The target was a DUF1883 domain-containing protein.

Target sequence (residues cited without a prefix): MARVKASLKLFGGDTVVVRCSERCHIHLMSENKRLKETQTDILSVQDRDNAWLTVPYTGVWNVLIDSHSQSLEHSISYIAA

Starting antibody Fv (heavy chain H: and light chain L:, each numbered sequentially): VH: QVQLQESGPGLVKPSETLSLTCTVSGFSVSSYAVHWVRQAPGKGLEWLGVINTLGITFYNTPFTSRLTISVDTSKNQFSLKLSSVTAADTAVYYCARNSDGIYDHWGQGTLVTVSS VL: EIVLTQSPDFQSVTPKEKVTITCRASQSVGSYLHWYQQKPDQSPKLLIKHASTLQSGIPSRFSGSGSGTDFTLTINSLEAEDAATYYCQQYDYTPRTFGQGTKLEIK

In silico complex, binder last:
Amino acid sequence: MARVKASLKLFGGDTVVVRCSERCHIHLMSENKRLKETQTDILSVQDRDNAWLTVPYTGVWNVLIDSHSQSLEHSISYIAA
Amino acid sequence: QVQLQESGPGLVKPSETLSLTCTVSGFSVSSYAVHWVRQAPGKGLEWLGVINTLGITFYNTPFTSRLTISVDTSKNQFSLKLSSVTAADTAVYYCARNSDGIYDHWGQGTLVTVSS
Amino acid sequence: EIVLTQSPDFQSVTPKEKVTITCRASQSVGSYLHWYQQKPDQSPKLLIKHASTLQSGIPSRFSGSGSGTDFTLTINSLEAEDAATYYCQQYDYTPRTFGQGTKLEIK
């Protein structure tokens, strides 16, 4: 089950860095989705222990990690553009 | 005190590469992204691109094939190269520090003229 | 790309009068819009951030309003040192974009 691990106020071009202790599915989802945009409101990597995800626009973005492990450790940071 | 200063040649010949340096002080290049903006004489501001603290770059669409932005952490300097220049690239070039979504400090700008 | 269109391009104004400058975005940028002032031979200077927040050190005669696609910069009592070119800038989408500028001169 994917759970929100962080909510980040990001500007367009910012990069979220996620590391996990095990391979997991990592999603970055805009809280305020934009239905008319050609850019995705969801950025995902599957079966990885790390992700570098750059957001196309400003807003609050939620980091979700989908793992079956209760002992999963993770780190979340971002690099401003 | 935070400062940015652009430097480079004032004159570049058409088809050659424009090369600029932004020397910074009062902050670490590892802590802030730097953006490049230019202004043709008598015209408005045009965003060129950015380099973040991991060295990841994003370029404005018209420049993706010609623009290279880089950083030298040992010299506390950013660099911009624009290849295959024409007279349309004549402009004052600025580097600016981004902090919390704003350009809180700008260099003084350096004029580059593209002329035969 | 988000196109920002300012109005007017140029205005000659009398000191102490109210001036309004508009910026219209080609699509919604929320409140993610800044206003900059640029005097001749100087780099731009931030006036208003996030559509309506006055930057520290900027006189209170400056104000900003709007959201979405329509934004306004207001100078409530123009002073001689306000002669400059004013730019809106959106920072919602990458690449960031600027309006074409509005030049204010003193009569």
């Amino acid at each position: 089950m994917a759970r929100v691990k962080a909510s980040l106020k990001l500007f367009g071009g910012d990069t979220v860095v996620v590391r996990c202790s095990e391979r997991c599915h990592i999603h970055l989802m805009s809280e305020n989705k934009r239905l008319k945009e050609t850019q995705t409101d969801i950025l995902s990597v599957q079966d990885r222990d790390n992700a570098w995800l750059t957001v196309p626009y400003t807003g609050v973005w939620n980091v979700l990690i989908d793992s079956h492990s209760q002992s999963l450790e993770h780190s979340i940071s971002y690099i401003a553009a | 005190q935070v400062q940015l200063q652009e430097s480079g040649p004032g004159l570049v010949k058409p088809s050659e590469t424009l090369s600029l340096t932004c020397t910074v002080s009062g902050f670490s290049v590892s802590s802030y992204a730097v953006h490049w903006v230019r202004q043709a004489p008598g015209k408005g501001l045009e965003w060129l691109g950015v380099i973040n603290t991991l060295g990841i770059t994003f370029y404005n669409t018209p420049f993706t094939s010609r623009l290279t932005i880089s950083v030298d952490t040992s010299k506390n300097q950013f660099s911009l190269k624009l290849s295959s220049v024409t007279a349309a690239d004549t402009a004052v070039y600025y580097c600016a520090r981004n902090s919390d979504g704003i350009y809180d400090h700008w260099g003084q700008g350096t004029l580059v003229t593209v002329s035969s | 790309e988000i196109v920002l269109t300012q109005s007017p391009d140029f205005q000659s104004v009398t000191p102490k009068e109210k001036v309004t400058i508009t910026c219209r975005a080609s699509q919604s940028v929320g409140s993610y819009l800044h206003w900059y002032q640029q005097k001749p031979d100087q780099s731009p200077k931030l006036l208003i951030k996030h559509a309506s927040t006055l930057q520290s050190g900027i006189p209170s005669r400056f104000s900003g309003s709007g959201s979405g696609t329509d934004f306004t910069l207001t100078i409530n009592s123009l002073e001689a040192e306000d002669a400059a070119t004013y730019y809106c800038q959106q920072y919602d989408y990458t690449p960031r974009t600027f309006g074409q500028g509005t030049k204010l001169e003193i009569k």

All structures and binding outcomes here were computed predictions, with no affinity measurements behind them.

## Variant 1: L:D92→L

The replacement L:D92→L lowered predicted affinity relative to the starting design. In CDR-L3, the aspartate had formed a salt bridge with R34 and hydrogen-bonded to T58 through both its side chain and its backbone. The leucine variant could not be placed reliably on the target. Leucine has neither a charge nor a side-chain acceptor, so it probably could not satisfy these polar partners.

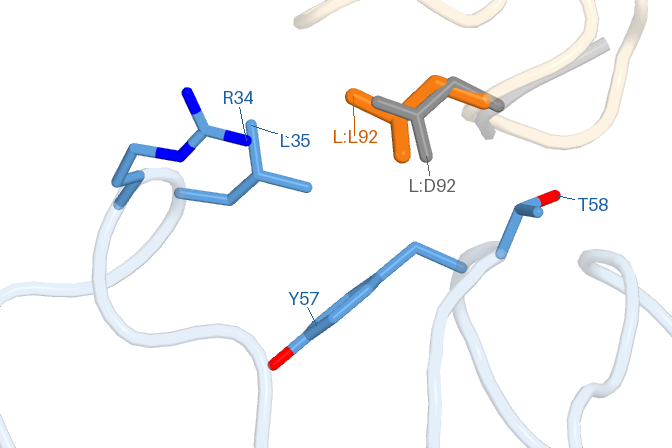
L:D92→L is shown with the old side chain in gray, the new one in orange, and target residues R34, L35, Y57 and T58 in blue. Throughout, dashed lines are the polar contacts of just the one model drawn; some don't hold up in repeat predictions, and the text doesn't count them.

## Variant 2: H:D100→W

Predicted affinity was lower with H:D100→W than in the starting design. This CDR-H3 aspartate had only grazed F11. A tryptophan might in principle stack against a phenylalanine, but no dependable binding geometry emerged. The faint original contact did not explain the loss, although the bulk of the indole may have been hard to accommodate.

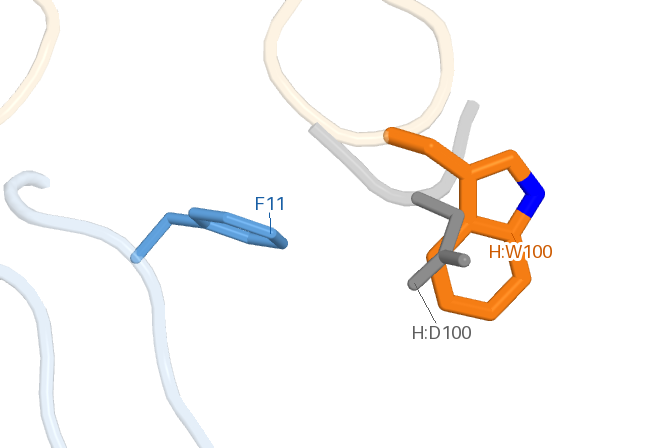
H:D100→W is shown beside target residue F11.

## Variant 3: L:Y91→M

L:Y91→M gave lower predicted affinity than the start. The CDR-L3 tyrosine had rested against F11 while its backbone hydrogen-bonded to T58. The methionine model was too uncertain for its contacts to be read. A flexible chain was plausibly a poor substitute for a flat, rigid ring against F11, even though it kept the position hydrophobic.

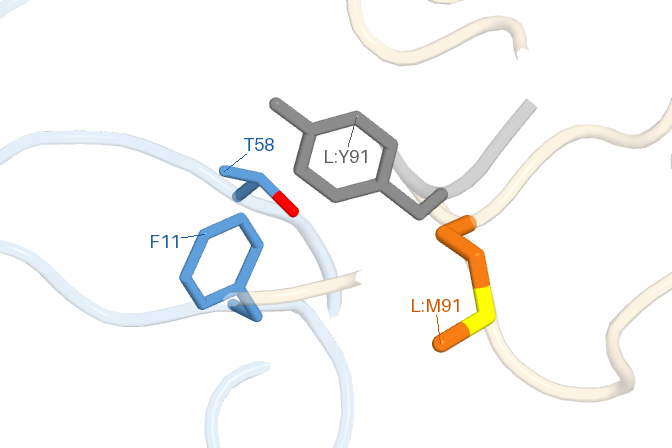
L:Y91→M is shown with target residues F11 and T58.

## Variant 4: H:T53→Y

With H:T53→Y, predicted affinity fell below that of the start. The threonine, in CDR-H2, had lightly brushed I79 and A80 near the end of the target chain. The variant had no trustworthy bound arrangement, so a shortage of room for the larger ring remained only a possible explanation.

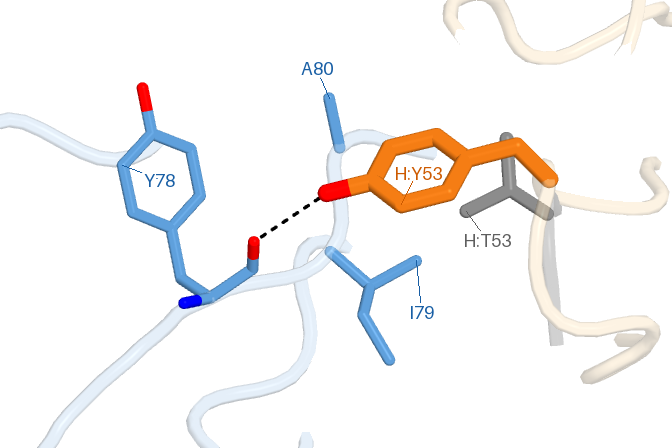
H:T53→Y appears alongside target residues Y78, I79 and A80.

## Variant 5: H:L54→Y/L:Y91→H

The pair H:L54→Y/L:Y91→H came out lower in predicted affinity, and the starting design remained the current lead. H:L54 in CDR-H2 had lain against I79, and L:Y91 against F11, so separate hydrophobic contacts were altered at once. Neither new side chain could be located with confidence. The bulkier tyrosine or the smaller, more polar histidine could have been responsible, alone or together.

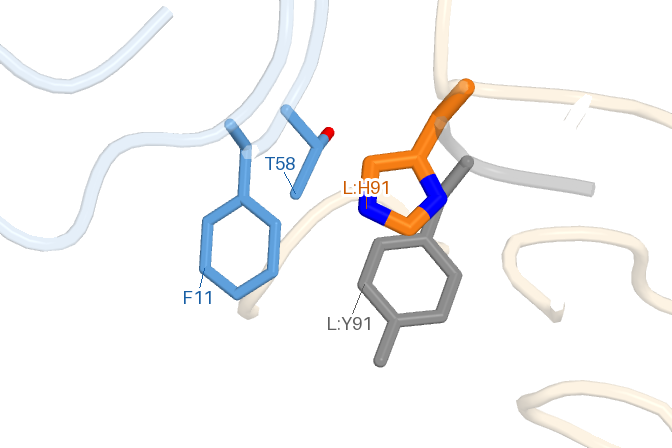
The L:Y91→H replacement is shown with target residues F11 and T58.

## Variant 6: L:Y93→R

L:Y93→R made predicted affinity much higher, and this variant became the current lead. The CDR-L3 tyrosine had hydrogen-bonded to R34 and E37 and leaned against R34 and Y57. Arginine kept the contact with Y57, gave up those hydrogen bonds and put a positive charge near the positive R34. Further along the loop, L:R96 gained a hydrogen bond to the backbone of G12.

The local changes looked unfavorable and did not account for so large a gain. One possible reading was that the loop settled differently against the target, allowing L:R96 to reach G12.

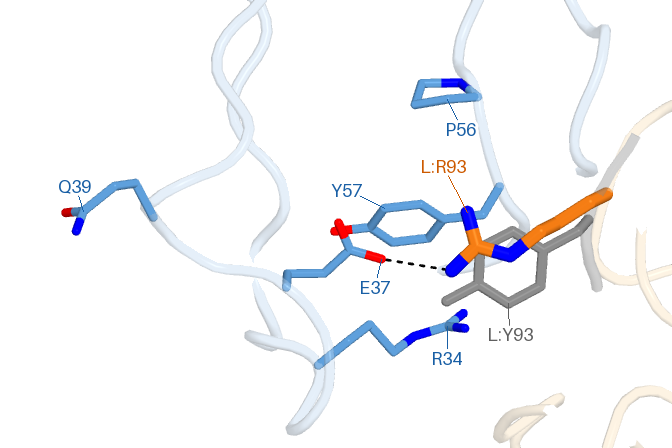
L:Y93→R is shown among target residues R34, E37, Q39, P56 and Y57.

## Variant 7: H:G101→M

Against the current lead, H:G101→M had lower predicted affinity. The CDR-H3 glycine had made only marginal contact with F11. Methionine packed against that ring, and L:Y32 also came into contact with it. These added contacts did not explain the decline. Glycine permits backbone shapes that other residues adopt poorly, so strain in the loop may have outweighed the extra packing.

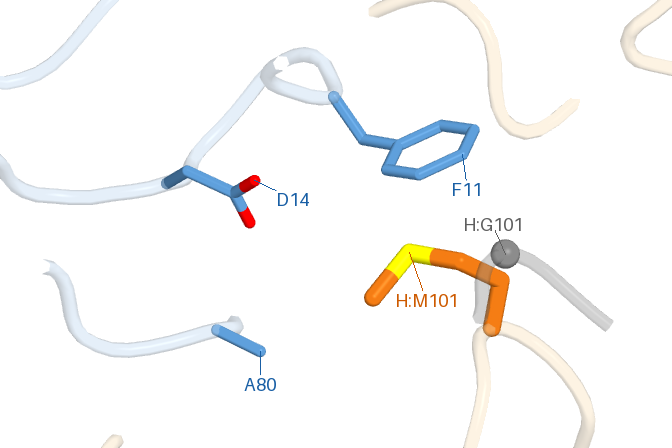
H:G101→M is shown near target residues F11, D14 and A80.

## Variant 8: L:R93→I/L:R96→L

Predicted affinity dropped far below the current lead with L:R93→I/L:R96→L. Within CDR-L3, L:R93 had lain against Y57 and close to R34, while L:R96 had bonded to the G12 backbone. No reliable complex was obtained for the variant. Leucine cannot donate a side-chain hydrogen bond, and any relief of charge repulsion at L:93 was evidently insufficient. The loss could not be assigned to either replacement alone.

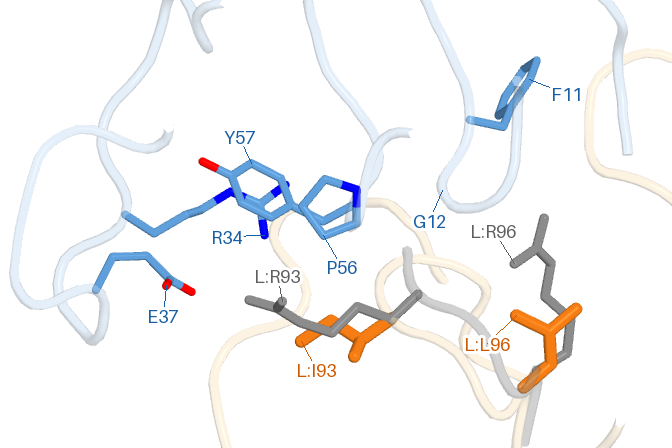
L:R93→I/L:R96→L is laid onto the earlier design's pose, with target residues F11, G12, R34, E37, P56 and Y57.

## Variant 9: H:T53→Y/L:T94→S

H:T53→Y/L:T94→S had much lower predicted affinity than the current lead. The threonines had made only glancing contacts, H:T53 with I79 and L:T94, in CDR-L3, with G12 and G13. How the variant sat on the target was left unresolved. The tyrosine had already been unfavorable alone in the starting design and was a likely contributor, but the effect of serine was not isolated.

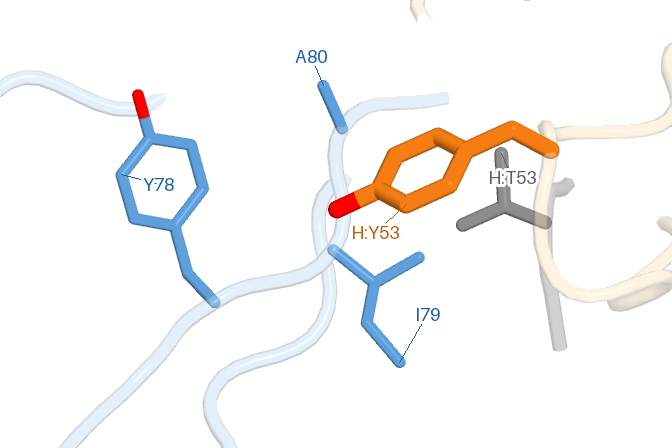
The H:T53→Y replacement is shown with target residues Y78, I79 and A80.

## Variant 10: H:N52→K/L:G30→D

Combining H:N52→K/L:G30→D gave higher predicted affinity, and both replacements joined L:R93 in the current lead. The CDR-H2 asparagine had contacted only I79. Lysine extended that packing to A80 and A81 and hydrogen-bonded to T15 and the G13 backbone. Its neighbor H:T53 gained main-chain and side-chain hydrogen bonds to the A80 backbone, while H:F58 lost its contact with T54. In CDR-L1, L:D30 just reached R34, where glycine had made no stable contact.

Lysine seemed suited to this site, with a long aliphatic stem for the nonpolar residues and an amine for the acceptors beyond. This variant alone could not divide the credit between the replacements.

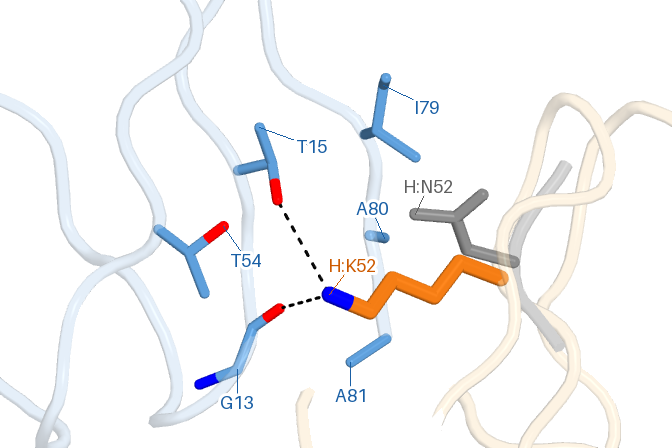
H:N52→K is shown with target residues G13, T15, T54, I79, A80 and A81.

## Variant 11: L:D92→Q

A large fall in predicted affinity followed L:D92→Q. In the current lead, the aspartate still held its salt bridge to R34 and its hydrogen bonds with T58. The glutamine variant yielded no credible placement. Glutamine can hydrogen-bond but is neutral and longer, which suggested that polarity alone was not enough here.

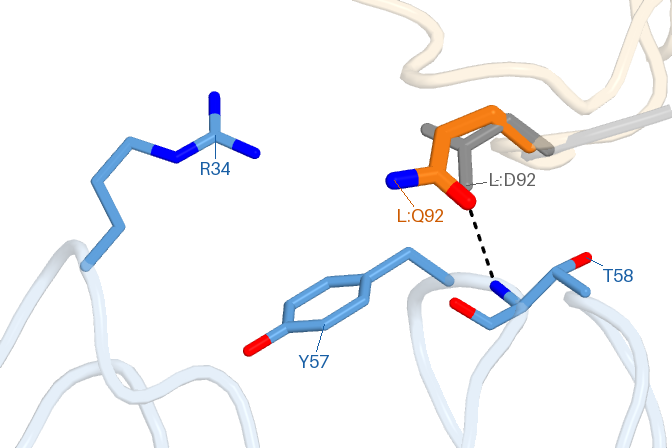
L:D92→Q is shown beside target residues R34, Y57 and T58.

## Variant 12: H:V50→F/L:D92→E

For H:V50→F/L:D92→E, predicted affinity was far lower than for the current lead. Phenylalanine in CDR-H2 touched A81, as valine had. Glutamate kept the hydrogen bonds from its own backbone to T58, but lost the R34 salt bridge and the side-chain bond to the T58 backbone.

Elsewhere, H:T53 lost its bonds to A80. Several other shifts looked helpful: L:D30 formed a salt bridge with R34, L:R93 was no longer near that charge, H:K52 bonded to the I79 backbone and H:L54 met W52. They evidently did not compensate. The result fitted a need for aspartate's short reach at L:92, although the added bulk at H:50 could also have contributed.

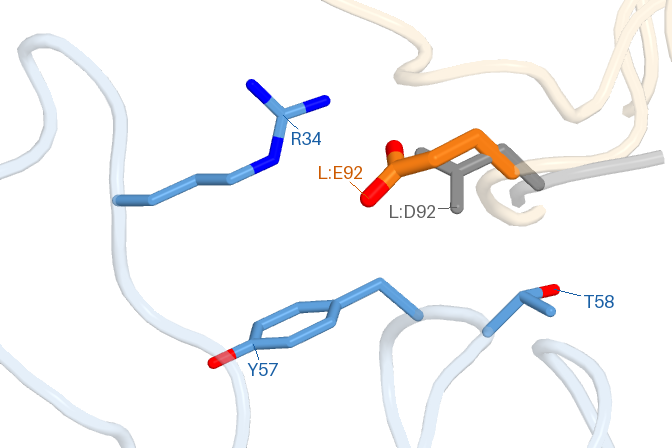
The L:D92→E replacement is shown with target residues R34, Y57 and T58.

## Variant 13: H:K52→N

The reversion H:K52→N lowered predicted affinity, so lysine stayed in the current lead. Asparagine retained the I79 contact but lost the bonds to G13 and T15 and the packing against A80 and A81. The bonds from H:T53 to A80 also disappeared. H:F58 regained T54 and L:T94 bonded to the G12 backbone, without making up the difference. Because L:D30 was unchanged, this comparison isolated a benefit from lysine, probably including support for its neighbor's hold on A80.

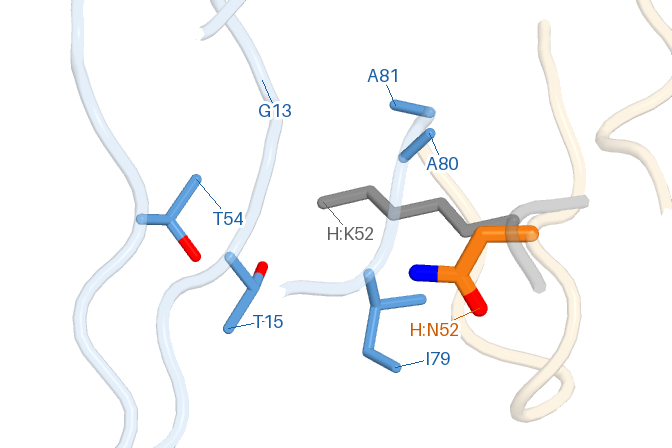
H:K52→N appears among target residues G13, T15, T54, I79, A80 and A81.

## Variant 14: L:T94→L

Predicted affinity rose with L:T94→L, which was carried into the current lead. Threonine had only skimmed G12 and G13, whereas leucine packed against G13. Glycine leaves the target's backbone accessible, and the longer nonpolar side chain probably covered that surface more fully.

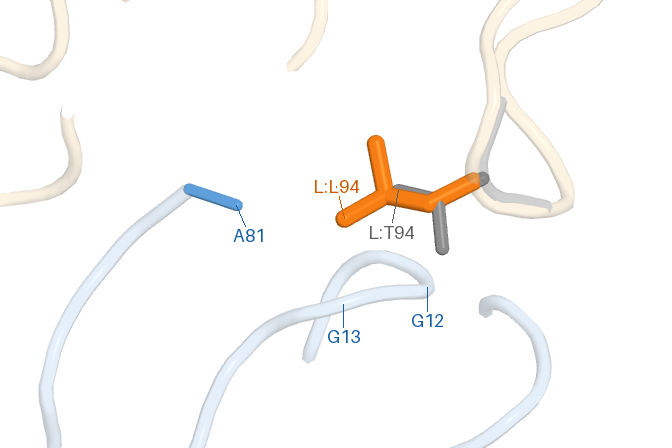
L:T94→L is shown with target residues G12, G13 and A81.

## Variant 15: L:Y32→R

L:Y32→R left predicted affinity lower than that of the current lead. Both the CDR-L1 tyrosine and the arginine lay against T58, but arginine also brought a positive charge close to R34. Repulsion or loss of the aromatic surface may have caused the decline. Since L:R93 had been favorable despite its own proximity to R34, the cost of like charge appeared to depend on position.

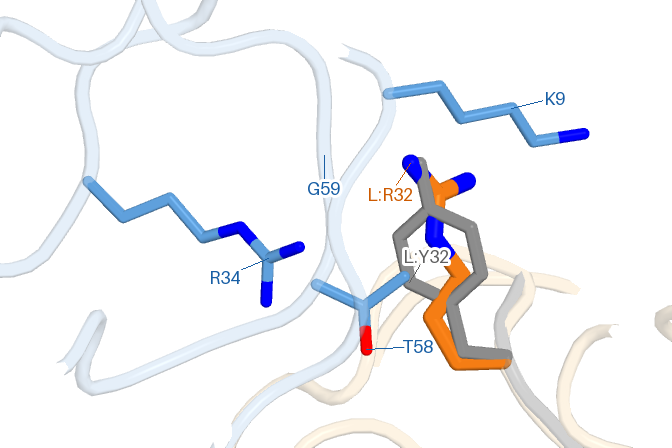
L:Y32→R is shown near target residues K9, R34, T58 and G59.

## The final design and what the predictions favored

Variant 14 was the best overall, with a confidently modelled interface and much higher predicted affinity than the start. It carried H:N52→K/L:G30→D/L:Y93→R/L:T94→L.

Final sequence: VH: QVQLQESGPGLVKPSETLSLTCTVSGFSVSSYAVHWVRQAPGKGLEWLGVIKTLGITFYNTPFTSRLTISVDTSKNQFSLKLSSVTAADTAVYYCARNSDGIYDHWGQGTLVTVSS VL: EIVLTQSPDFQSVTPKEKVTITCRASQSVDSYLHWYQQKPDQSPKLLIKHASTLQSGIPSRFSGSGSGTDFTLTINSLEAEDAATYYCQQYDRLPRTFGQGTKLEIK

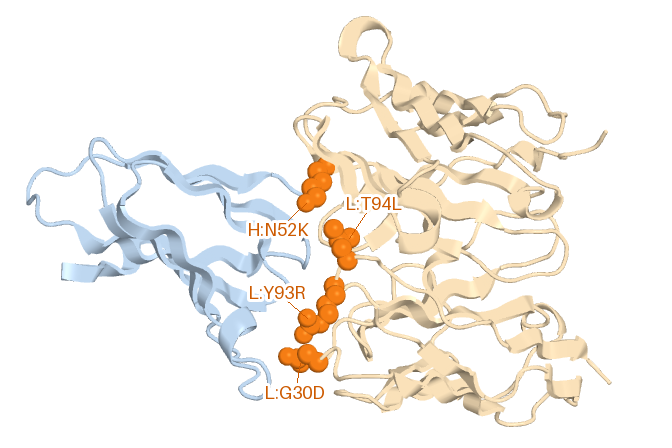
The whole final complex is shown with the target in pale blue, the binder in pale orange and the side chains that differ from the start as orange spheres.

On the heavy chain, the predictions favored a close grip on the target's I79–A81 segment. Lysine at H:52 lay along these residues and bonded to the G13 backbone, although its T15 bond was absent from the final model. The small hydroxyl-bearing H:T53 bonded to the A80 backbone, and the polar H:H35 and H:N98 to that of A81. H:A33, H:L54 and H:I56 supplied nonpolar packing.

On the light chain, they favored tyrosine at L:91 against F11, aspartate at L:92 for R34 and T58, arginine at L:93 against Y57 and leucine at L:94 over G13. L:Y32 covered T58, L:R96 bonded to the G12 backbone and L:D30 bonded to the target's N32, though the last two were never changed alone.

The predictions argued against changing the charge or length of L:D92, removing the tyrosine at L:91, putting arginine at L:32 or making both CDR-L3 arginines aliphatic. They also disfavored large side chains at H:53, H:100 and H:101, where light contact with the target proved a poor guide to whether added bulk would help.